# Nanobody design against a Thermosporothrix head-tail adaptor protein

The target was a head-tail adaptor protein from Thermosporothrix, possibly a single domain of it. The site spanned an N-terminal helical stretch, a neighboring surface of strands and the loops around them.

Target sequence: MTIISDEDLQAFSDLATELALKDMCDVLRETRTPDGQGGTEITWTVVATVPCALIDSGQSPQEVVIAERLQGKTLKRLLVPRLTDIRGADRLRINGITYKVIDLYDPTSYEVLRRVAVEQLA

Starting nanobody (VHH): QVQLQESGGGLVQAGGSLRLSCAASGTSFIFNWMGWYRQAPGKERELVAGIQRGGSTNYADSVKSRFTISRDNAKNTVYLQMNSLKPEDTAVYYCAAYTFGRGGYTYWGQGTQVTVSS

Backbone model:
Amino acid sequence: MTIISDEDLQAFSDLATELALKDMCDVLRETRTPDGQGGTEITWTVVATVPCALIDSGQSPQEVVIAERLQGKTLKRLLVPRLTDIRGADRLRINGITYKVIDLYDPTSYEVLRRVAVEQLA
Amino acid sequence: QVQLQESGGGLVQAGGSLRLSCAASGTSFIFNWMGWYRQAPGKERELVAGIQRGGSTNYADSVKSRFTISRDNAKNTVYLQMNSLKPEDTAVYYCAAYTFGRGGYTYWGQGTQVTVSS
């Protein structure tokens, strides 16, 4: 019996990353610093840079619902390495263009690359 | 601890050349990707050039044809040859590296100043 181990899945992800993810994505995370007056100052810190590829969104039922919420803005799918730490409040910067995270899709068994639904910020 | 150390920055006249180097220490593994970012005063950090372990390269449009990235995998070192430098290339240049793993790992250097005078 052949069972795909976590190590085997990671090796597939590493290969897919090297072969297919040709751009780099900066992961920007909000940092809040007290301003001394009871408020906060917000800054965006690059917490990681990871390989990526941007592609047009597919036609999954989940993506159709997301596209309707965007009211004419283009939904894109970002591919990144397996288990990449991207959170819903992060901003992502690819080739000088900043995107917000729209959906982080639930992972599936045997997912080789992580998918993130994103929308370009103005 | 993995550390990236940049070198080769400095002051140069417009039209001149500089070669940046970044050497990794504290590890024996070969990074899957290495690259250079830069940050000018009042601007956000931007990717300048990147190179895969297998040699595939990518460049920002603003530096294409003037800059060349290369790497020595045996030394885990990345180089950036910067030719035909312009005042707008003035920035702190940061080395970055990425390696596989569960979720991946990103490393950053401390930066080296490049100043191009007119």

Residues are numbered sequentially along each chain, without an antibody numbering scheme. All structures and binding outcomes here came from computation, not from experiment.

In the starting model, the binder's CDR3 did much of the contacting. Its Phe100 lay on target Asp14 and Thr17, the Gly101 backbone hydrogen-bonded to target Gln10, Arg102 paired with target Asp6, and Gly103 bonded backbone to backbone with target Arg82. Binder Tyr98 and Thr106 met the target strand from Ala48 to Pro51.

In the other CDRs, Trp33 rested on target Met24 and Arg53 formed a salt bridge with target Glu18. From the framework, Tyr37 hydrogen-bonded to target Asp26 and Thr49, Glu44 and Arg45 engaged target Arg93, and Trp108 touched target Val46.

Each mutant was built on, and compared with, the best design so far, called the reference. The starting nanobody was the first reference.

## 1. G101L

G101L placed leucine at a CDR3 glycine whose backbone hydrogen-bonded to target Gln10. Incorporating it was predicted to reduce affinity sharply, and it was not kept. The mutant had no reliable pose. Glycine allows backbone angles and close approaches that other residues do not, and the loop may have needed one or the other.

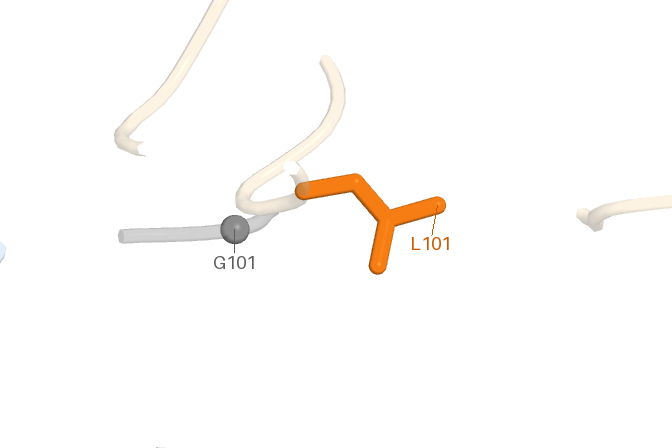
Close-up of G101L, with the old side chain in gray and the new one in orange; target residues, blue in these views, are too distant to be drawn here. The close-ups each come from a single predicted structure, whose polar contacts are dashed; a bond that most other predictions lack is treated as absent in the text.

## 2. Y105K

Y105K replaced a CDR3 tyrosine that had no consistent contact with the target. In the predictions it appeared roughly neutral for binding, so the reference stood. The lysine found no steady partner either, which probably explains the tolerance. Nearby, binder Gly101 gained a backbone hydrogen bond to target Asp14 and Arg102 settled against target Gln10, without a clear net benefit.

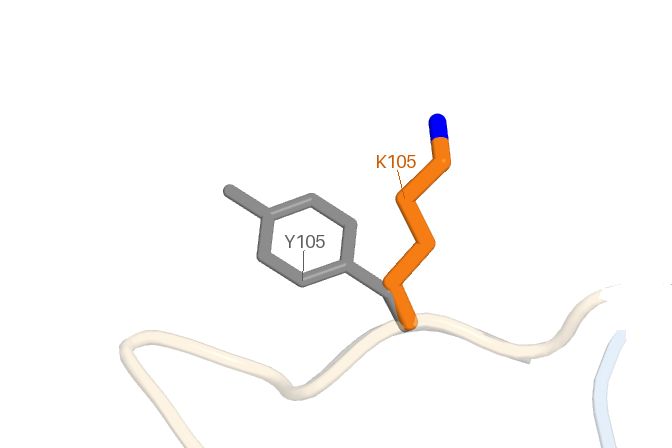
Close-up of Y105K, with no target residue near enough to be drawn.

## 3. Y98L

Y98L exchanged the CDR3 tyrosine lying against target Val50 and Pro51 for leucine. When it was modeled, the complex was strongly destabilized, and the substitution was dropped. No dependable binding geometry emerged. Leucine is hydrophobic but shorter and branched, so it may have failed to reproduce the fit of a flat ring against proline.

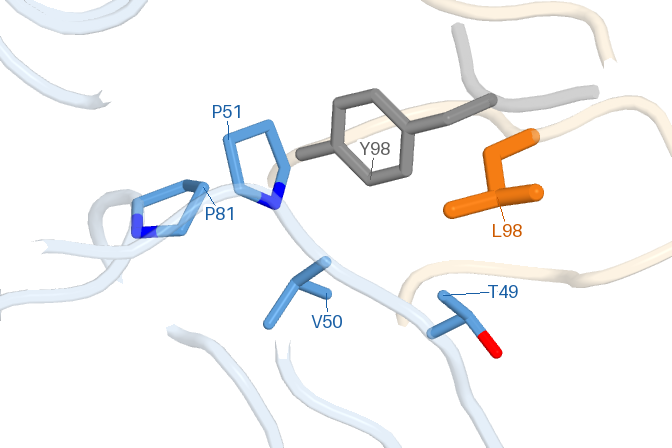
Close-up of Y98L with target Thr49, Val50, Pro51 and Pro81.

## 4. Y98K

Y98K put a flexible, positively charged chain in place of the same tyrosine over target Val50 and Pro51. Relative to the reference it was predicted to be very detrimental to binding, and it was set aside. The mutant could not be placed on the target with confidence. Lysine presumably offered a poorer packing surface while bringing a charge to a nonpolar patch.

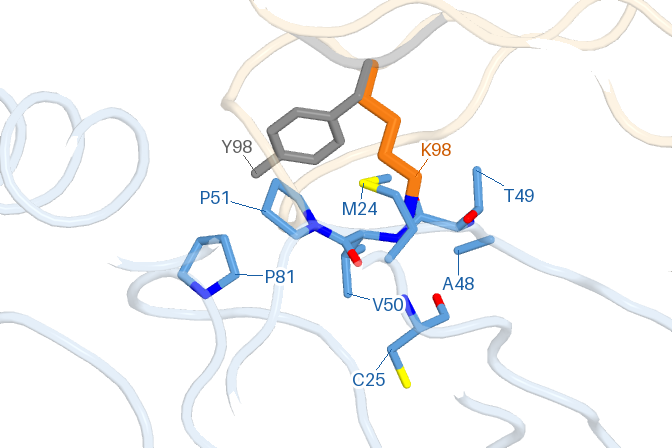
Close-up of Y98K, laid onto the earlier design's pose, with target residues including Met24, Val50, Pro51 and Pro81.

## 5. N58D

N58D turned a CDR2 asparagine with no steady target contact into a similarly sized acid. Incorporating it was predicted to boost affinity, and this mutant became the reference.

Asp58 only grazed target Asn95. Elsewhere, binder Trp33 gained packing on target Thr49 and Arg102 on target Gln10, while Thr106 lost its packing on Thr49 but kept its hydrogen bond. Attraction toward target Lys22 in the vicinity might have contributed, but no salt bridge was seen, and the contacts did not clearly explain the gain.

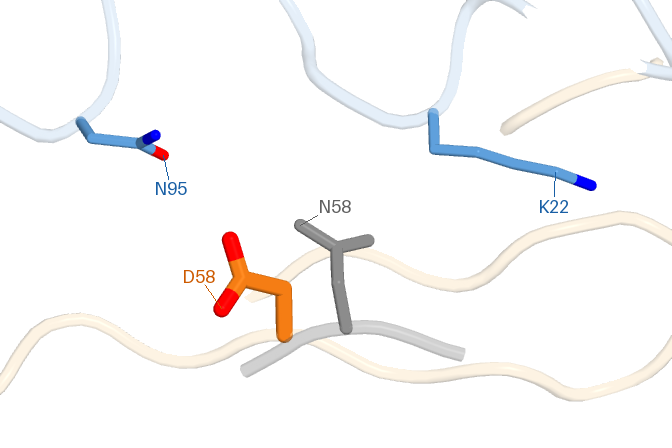
Close-up of N58D with target Lys22 and Asn95.

## 6. G101K

G101K added a long, basic side chain where the binder's backbone bonded to target Gln10. In the predictions it appeared to compromise binding severely, and the N58D reference was retained. No trustworthy pose was found. Since leucine had fared similarly, the likely problem was the loss of glycine more than the added charge.

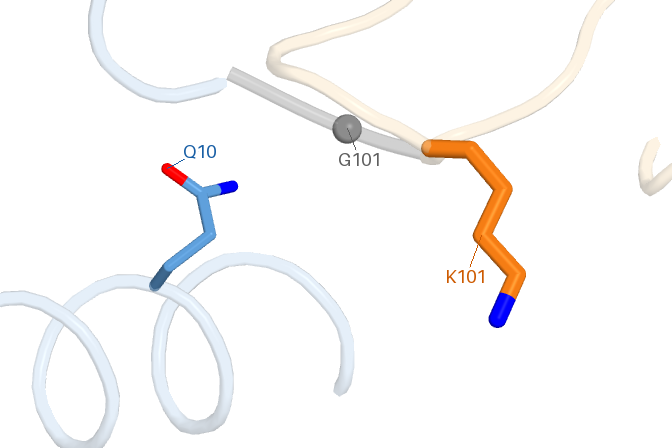
Close-up of G101K, laid onto the earlier design's pose, with target Gln10.

## 7. Y98I

Y98I tried a beta-branched hydrophobe in place of the binder tyrosine that covered target Val50 and Pro51. The modeled complex was greatly destabilized, and the tyrosine stayed. The mutant's position on the target was uncertain. Together with the leucine result, this suggested that hydrophobicity alone could not replace tyrosine's shape and reach.

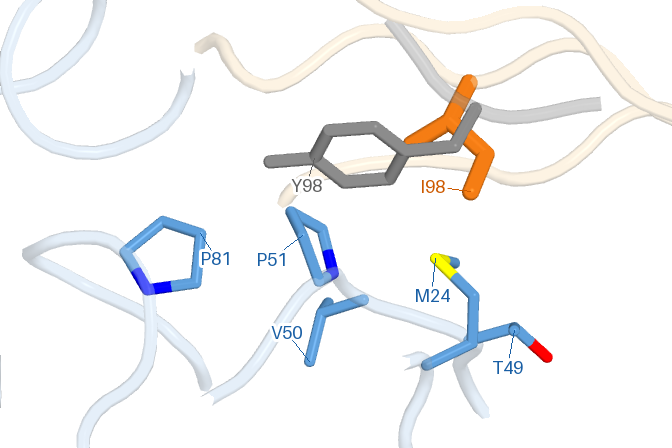
Close-up of Y98I with target Met24, Thr49, Val50, Pro51 and Pro81.

## 8. R102V

R102V removed a CDR3 arginine that formed a salt bridge with target Asp6 and packed against target Gln10 and Leu83, though it also sat near the like charge of target Arg82. Relative to the reference, it was expected to be highly detrimental to binding and was not adopted. The model gave no reliable pose. Losing the salt bridge and the long packing surface probably outweighed any relief from repulsion.

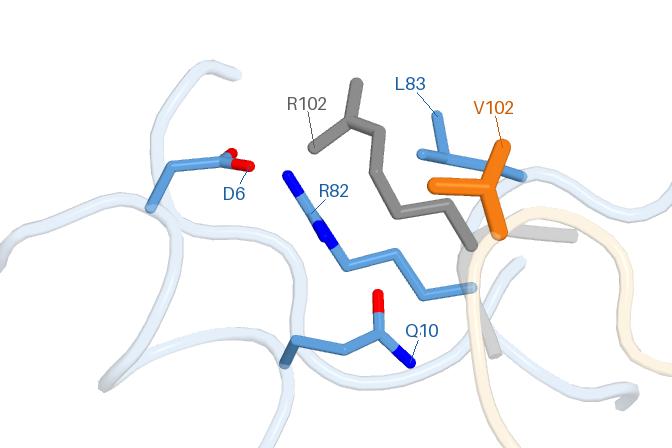
Close-up of R102V with target Asp6, Gln10, Arg82 and Leu83.

## 9. G101S

G101S introduced a small polar side chain at the glycine whose backbone met target Gln10. Incorporating it was predicted to reduce affinity greatly, leaving the reference unchanged. Again there was no dependable pose. That even serine was too much pointed to a need for glycine's backbone freedom, or to very little room beside the loop.

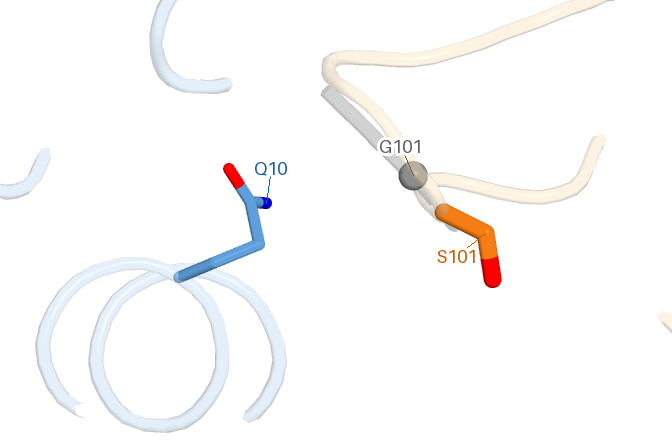
Close-up of G101S with target Gln10.

## 10. T106E

T106E put glutamate in place of the CDR3 threonine that touched target Ala48 and hydrogen-bonded to the backbone of target Thr49. Computed binding appeared badly compromised, and the mutant was discarded. It did not settle into a credible complex. Glutamate is longer and charged, and its side chain normally cannot donate a hydrogen bond, so it probably suited this close approach to a strand poorly.

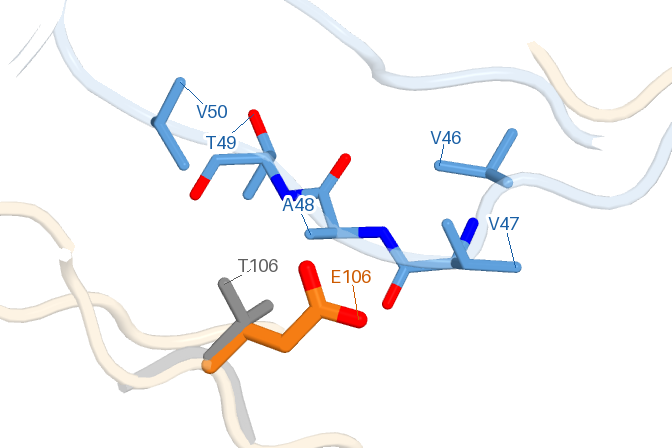
Close-up of T106E, laid onto the earlier design's pose, with target Val46 through Val50.

## 11. Q52W

Q52W installed tryptophan at a CDR2 glutamine that only brushed target Lys22. When it was modeled, the complex was destabilized, though less drastically than by the preceding substitution, and the reference was kept.

Trp52 packed against target Thr17, Glu18 and Pro51, and binder Thr106 regained its packing on target Thr49. The extra contact thus brought no predicted benefit. The large ring may have fitted awkwardly or crowded Glu18, the salt-bridge partner of binder Arg53, although no loss of that bridge was seen.

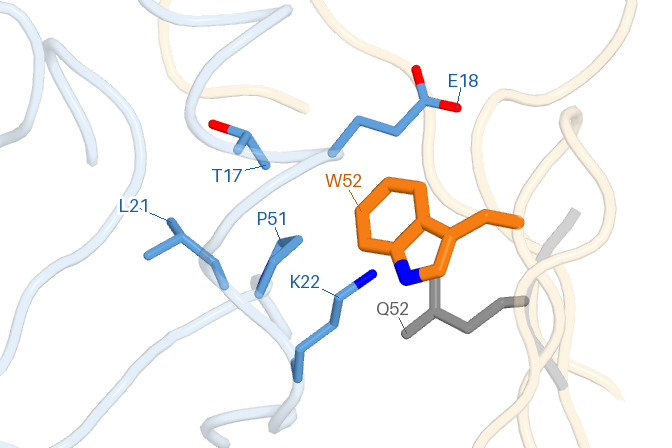
Close-up of Q52W with target Thr17, Glu18, Leu21, Lys22 and Pro51.

## 12. W33F

W33F shrank the CDR1 aromatic that rested on target Met24 and Thr49. Relative to the reference, it was predicted to be strongly detrimental to binding, so tryptophan remained. No reliable docking arrangement came out. Phenylalanine's single ring may have been too small to span both target residues as the indole had.

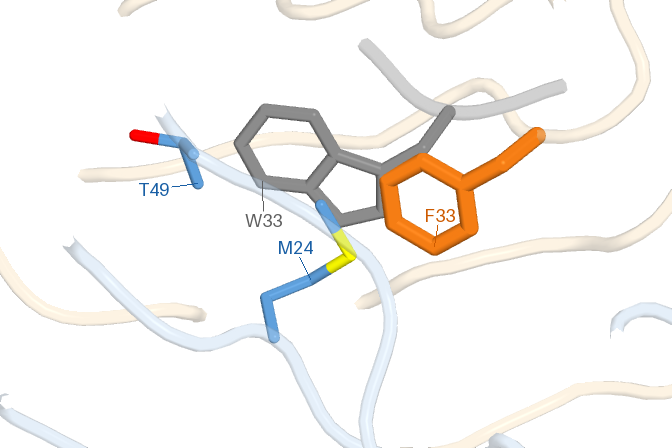
Close-up of W33F with target Met24 and Thr49.

## 13. T106Q

T106Q offered a neutral amide in place of the binder threonine that lay on target Ala48 and bonded to the Thr49 backbone. Incorporating it was predicted to cause a large drop in affinity, and it was not carried forward. The pose was unresolved. Glutamine can donate hydrogen bonds and has no charge, so its extra length was a plausible fault shared with glutamate.

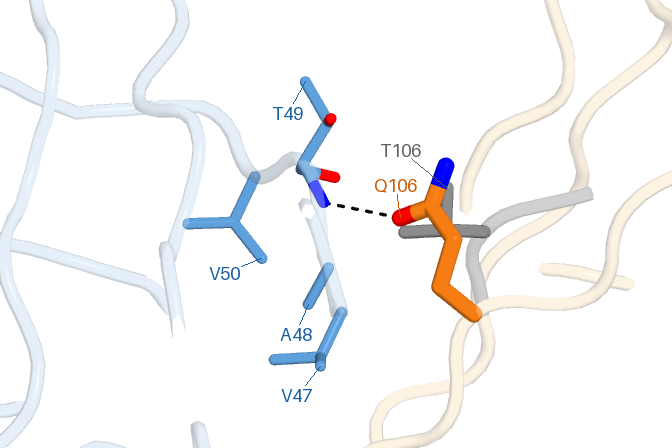
Close-up of T106Q with target Val47, Ala48, Thr49 and Val50.

## 14. Y98F

Y98F removed only the hydroxyl from the binder ring that packed on target Val50 and Pro51. In the predictions it appeared to compromise binding heavily, and the reference held. No confident placement was obtained, so an aromatic ring was apparently not enough. The hydroxyl may have completed the fit or supported the loop, but it had shown no hydrogen bond to the target, and the contacts left the result unexplained.

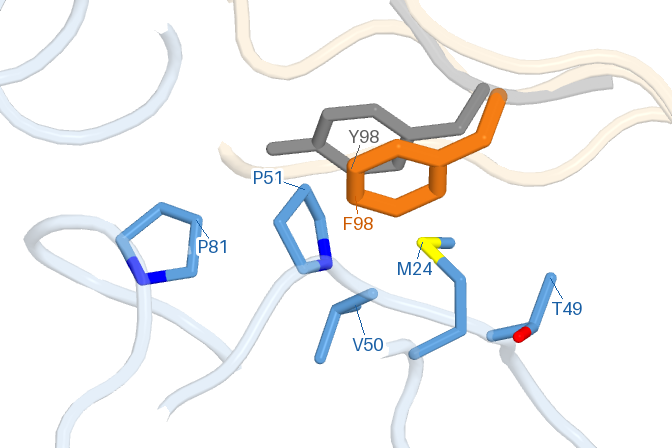
Close-up of Y98F, laid onto the earlier design's pose, with target Met24, Thr49, Val50, Pro51 and Pro81.

## 15. Y98R

Y98R substituted arginine, with its planar charged tip, for the tyrosine against target Val50 and Pro51. The modeled complex was severely destabilized, and the substitution was rejected. The mutant lacked a dependable pose. With aliphatic, basic and plain aromatic replacements all faring alike, the position seemed to need tyrosine's particular combination of ring and hydroxyl.

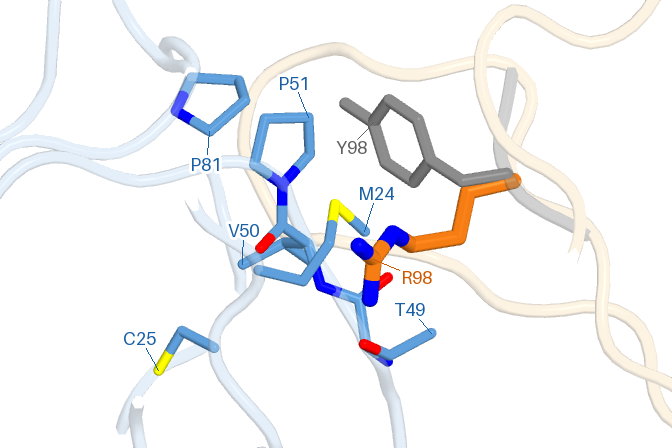
Close-up of Y98R, laid onto the earlier design's pose, with target residues including Met24, Val50, Pro51 and Pro81.

## 16. T106V

T106V swapped a hydroxyl for a methyl on the binder residue that touched target Ala48 and bonded to the Thr49 backbone. Relative to the reference, it was expected to be very detrimental to binding, and threonine was retained. No reliable pose was produced. Because valine nearly matches threonine in shape, the lost hydrogen bond was the likely cause. The glutamate and glutamine results also fitted a need for a hydroxyl at short reach.

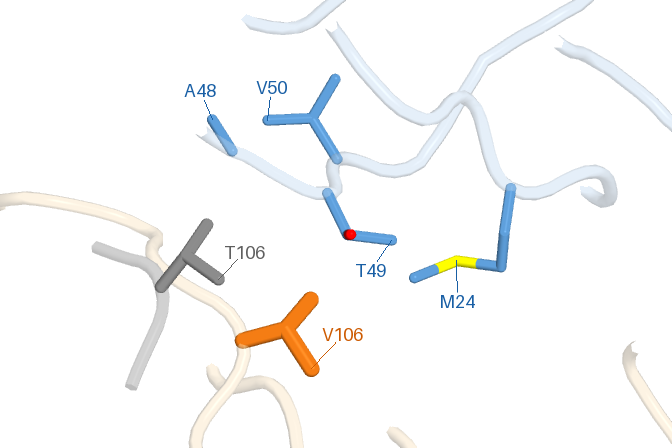
Close-up of T106V with target Met24, Ala48, Thr49 and Val50.

## 17. G101L

G101L was tried again, now alongside N58D, at the glycine whose backbone bonded to target Gln10. Incorporating it was predicted to reduce affinity steeply, and it was not kept. The pose was once more uncertain. The change in CDR2 had evidently not relaxed the apparent need for glycine in CDR3.

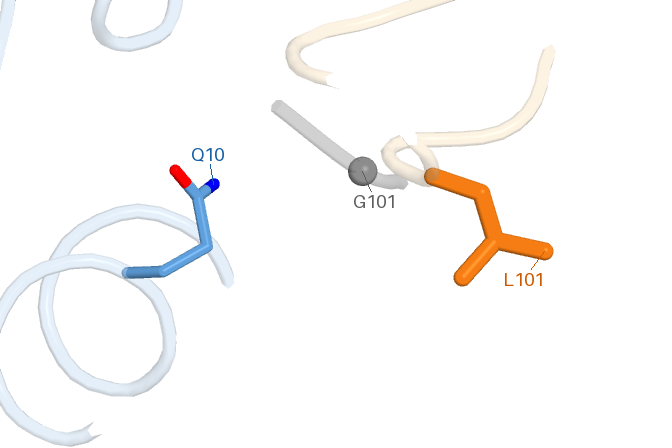
Close-up of G101L, laid onto the earlier design's pose, with target Gln10.

## 18. Q52F

Q52F placed phenylalanine at the CDR2 glutamine that made only glancing contact with target Lys22. In the predictions it appeared to boost binding, and the mutant became the reference.

Phe52 packed against target Lys22, Asp23 and Met24, the last of which also supported binder Trp33. Tryptophan at this position had instead met target Thr17, Glu18 and Pro51. The smaller ring probably fitted a surface that the indole did not, extending the packing around Met24.

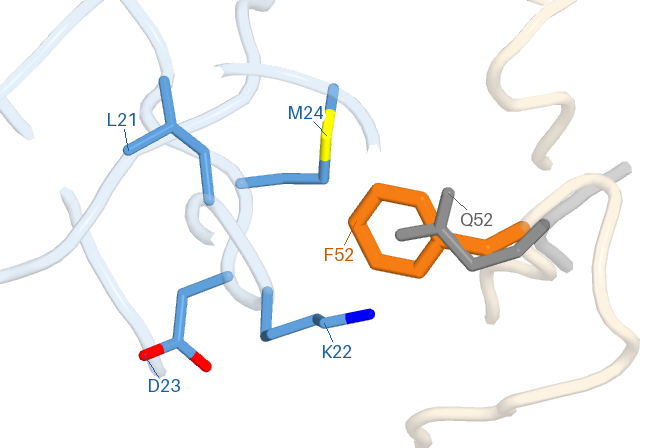
Close-up of Q52F with target Leu21, Lys22, Asp23 and Met24.

## The final design

The best design carried N58D and Q52F, both in CDR2. Its predicted binding was far better than that of the starting nanobody, and its modeled interface was confident.

Final sequence: QVQLQESGGGLVQAGGSLRLSCAASGTSFIFNWMGWYRQAPGKERELVAGIFRGGSTDYADSVKSRFTISRDNAKNTVYLQMNSLKPEDTAVYYCAAYTFGRGGYTYWGQGTQVTVSS

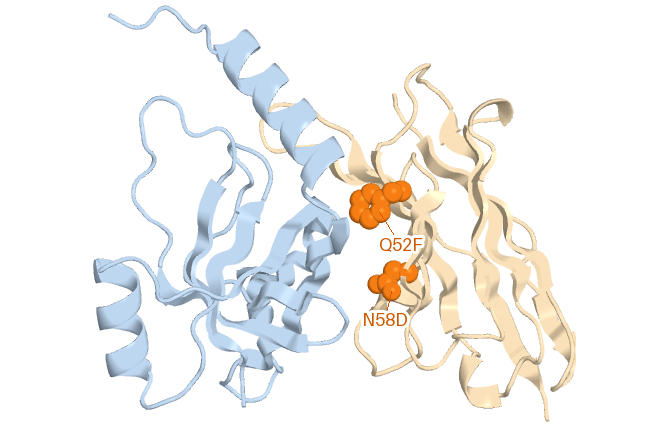
The whole final complex, with the target in pale blue, the binder in pale orange and the side chains that differ from the start as orange spheres.

## What this target wants from a binder

The predictions favored a fitted set of binder aromatics over the target's strands: Trp33 on Met24 and Thr49, Tyr98 on Val50 and Pro51, and Phe52 along Lys22 to Met24. Ring identity mattered, since phenylalanine was disfavored at 33 and 98, and tryptophan at 52.

In CDR3 they also favored glycine at 101 beside target Gln10, arginine at 102 reaching target Asp6, and threonine at 106 bonding to the target Thr49 backbone. At the edge of the interface, aspartate was preferred to asparagine at binder position 58, and position 105 tolerated lysine. Binder Tyr37, Glu44, Arg45, Arg53, Phe100, Gly103 and Trp108 kept their contacts but were never varied, so their importance remained untested.

The models argued against adding a side chain at 101, replacing Tyr98, trading Arg102 for a short hydrophobe, and lengthening Thr106 or removing its hydroxyl. Predicted gains came from CDR2 positions that had made little or no contact, with the established contacts largely left in place.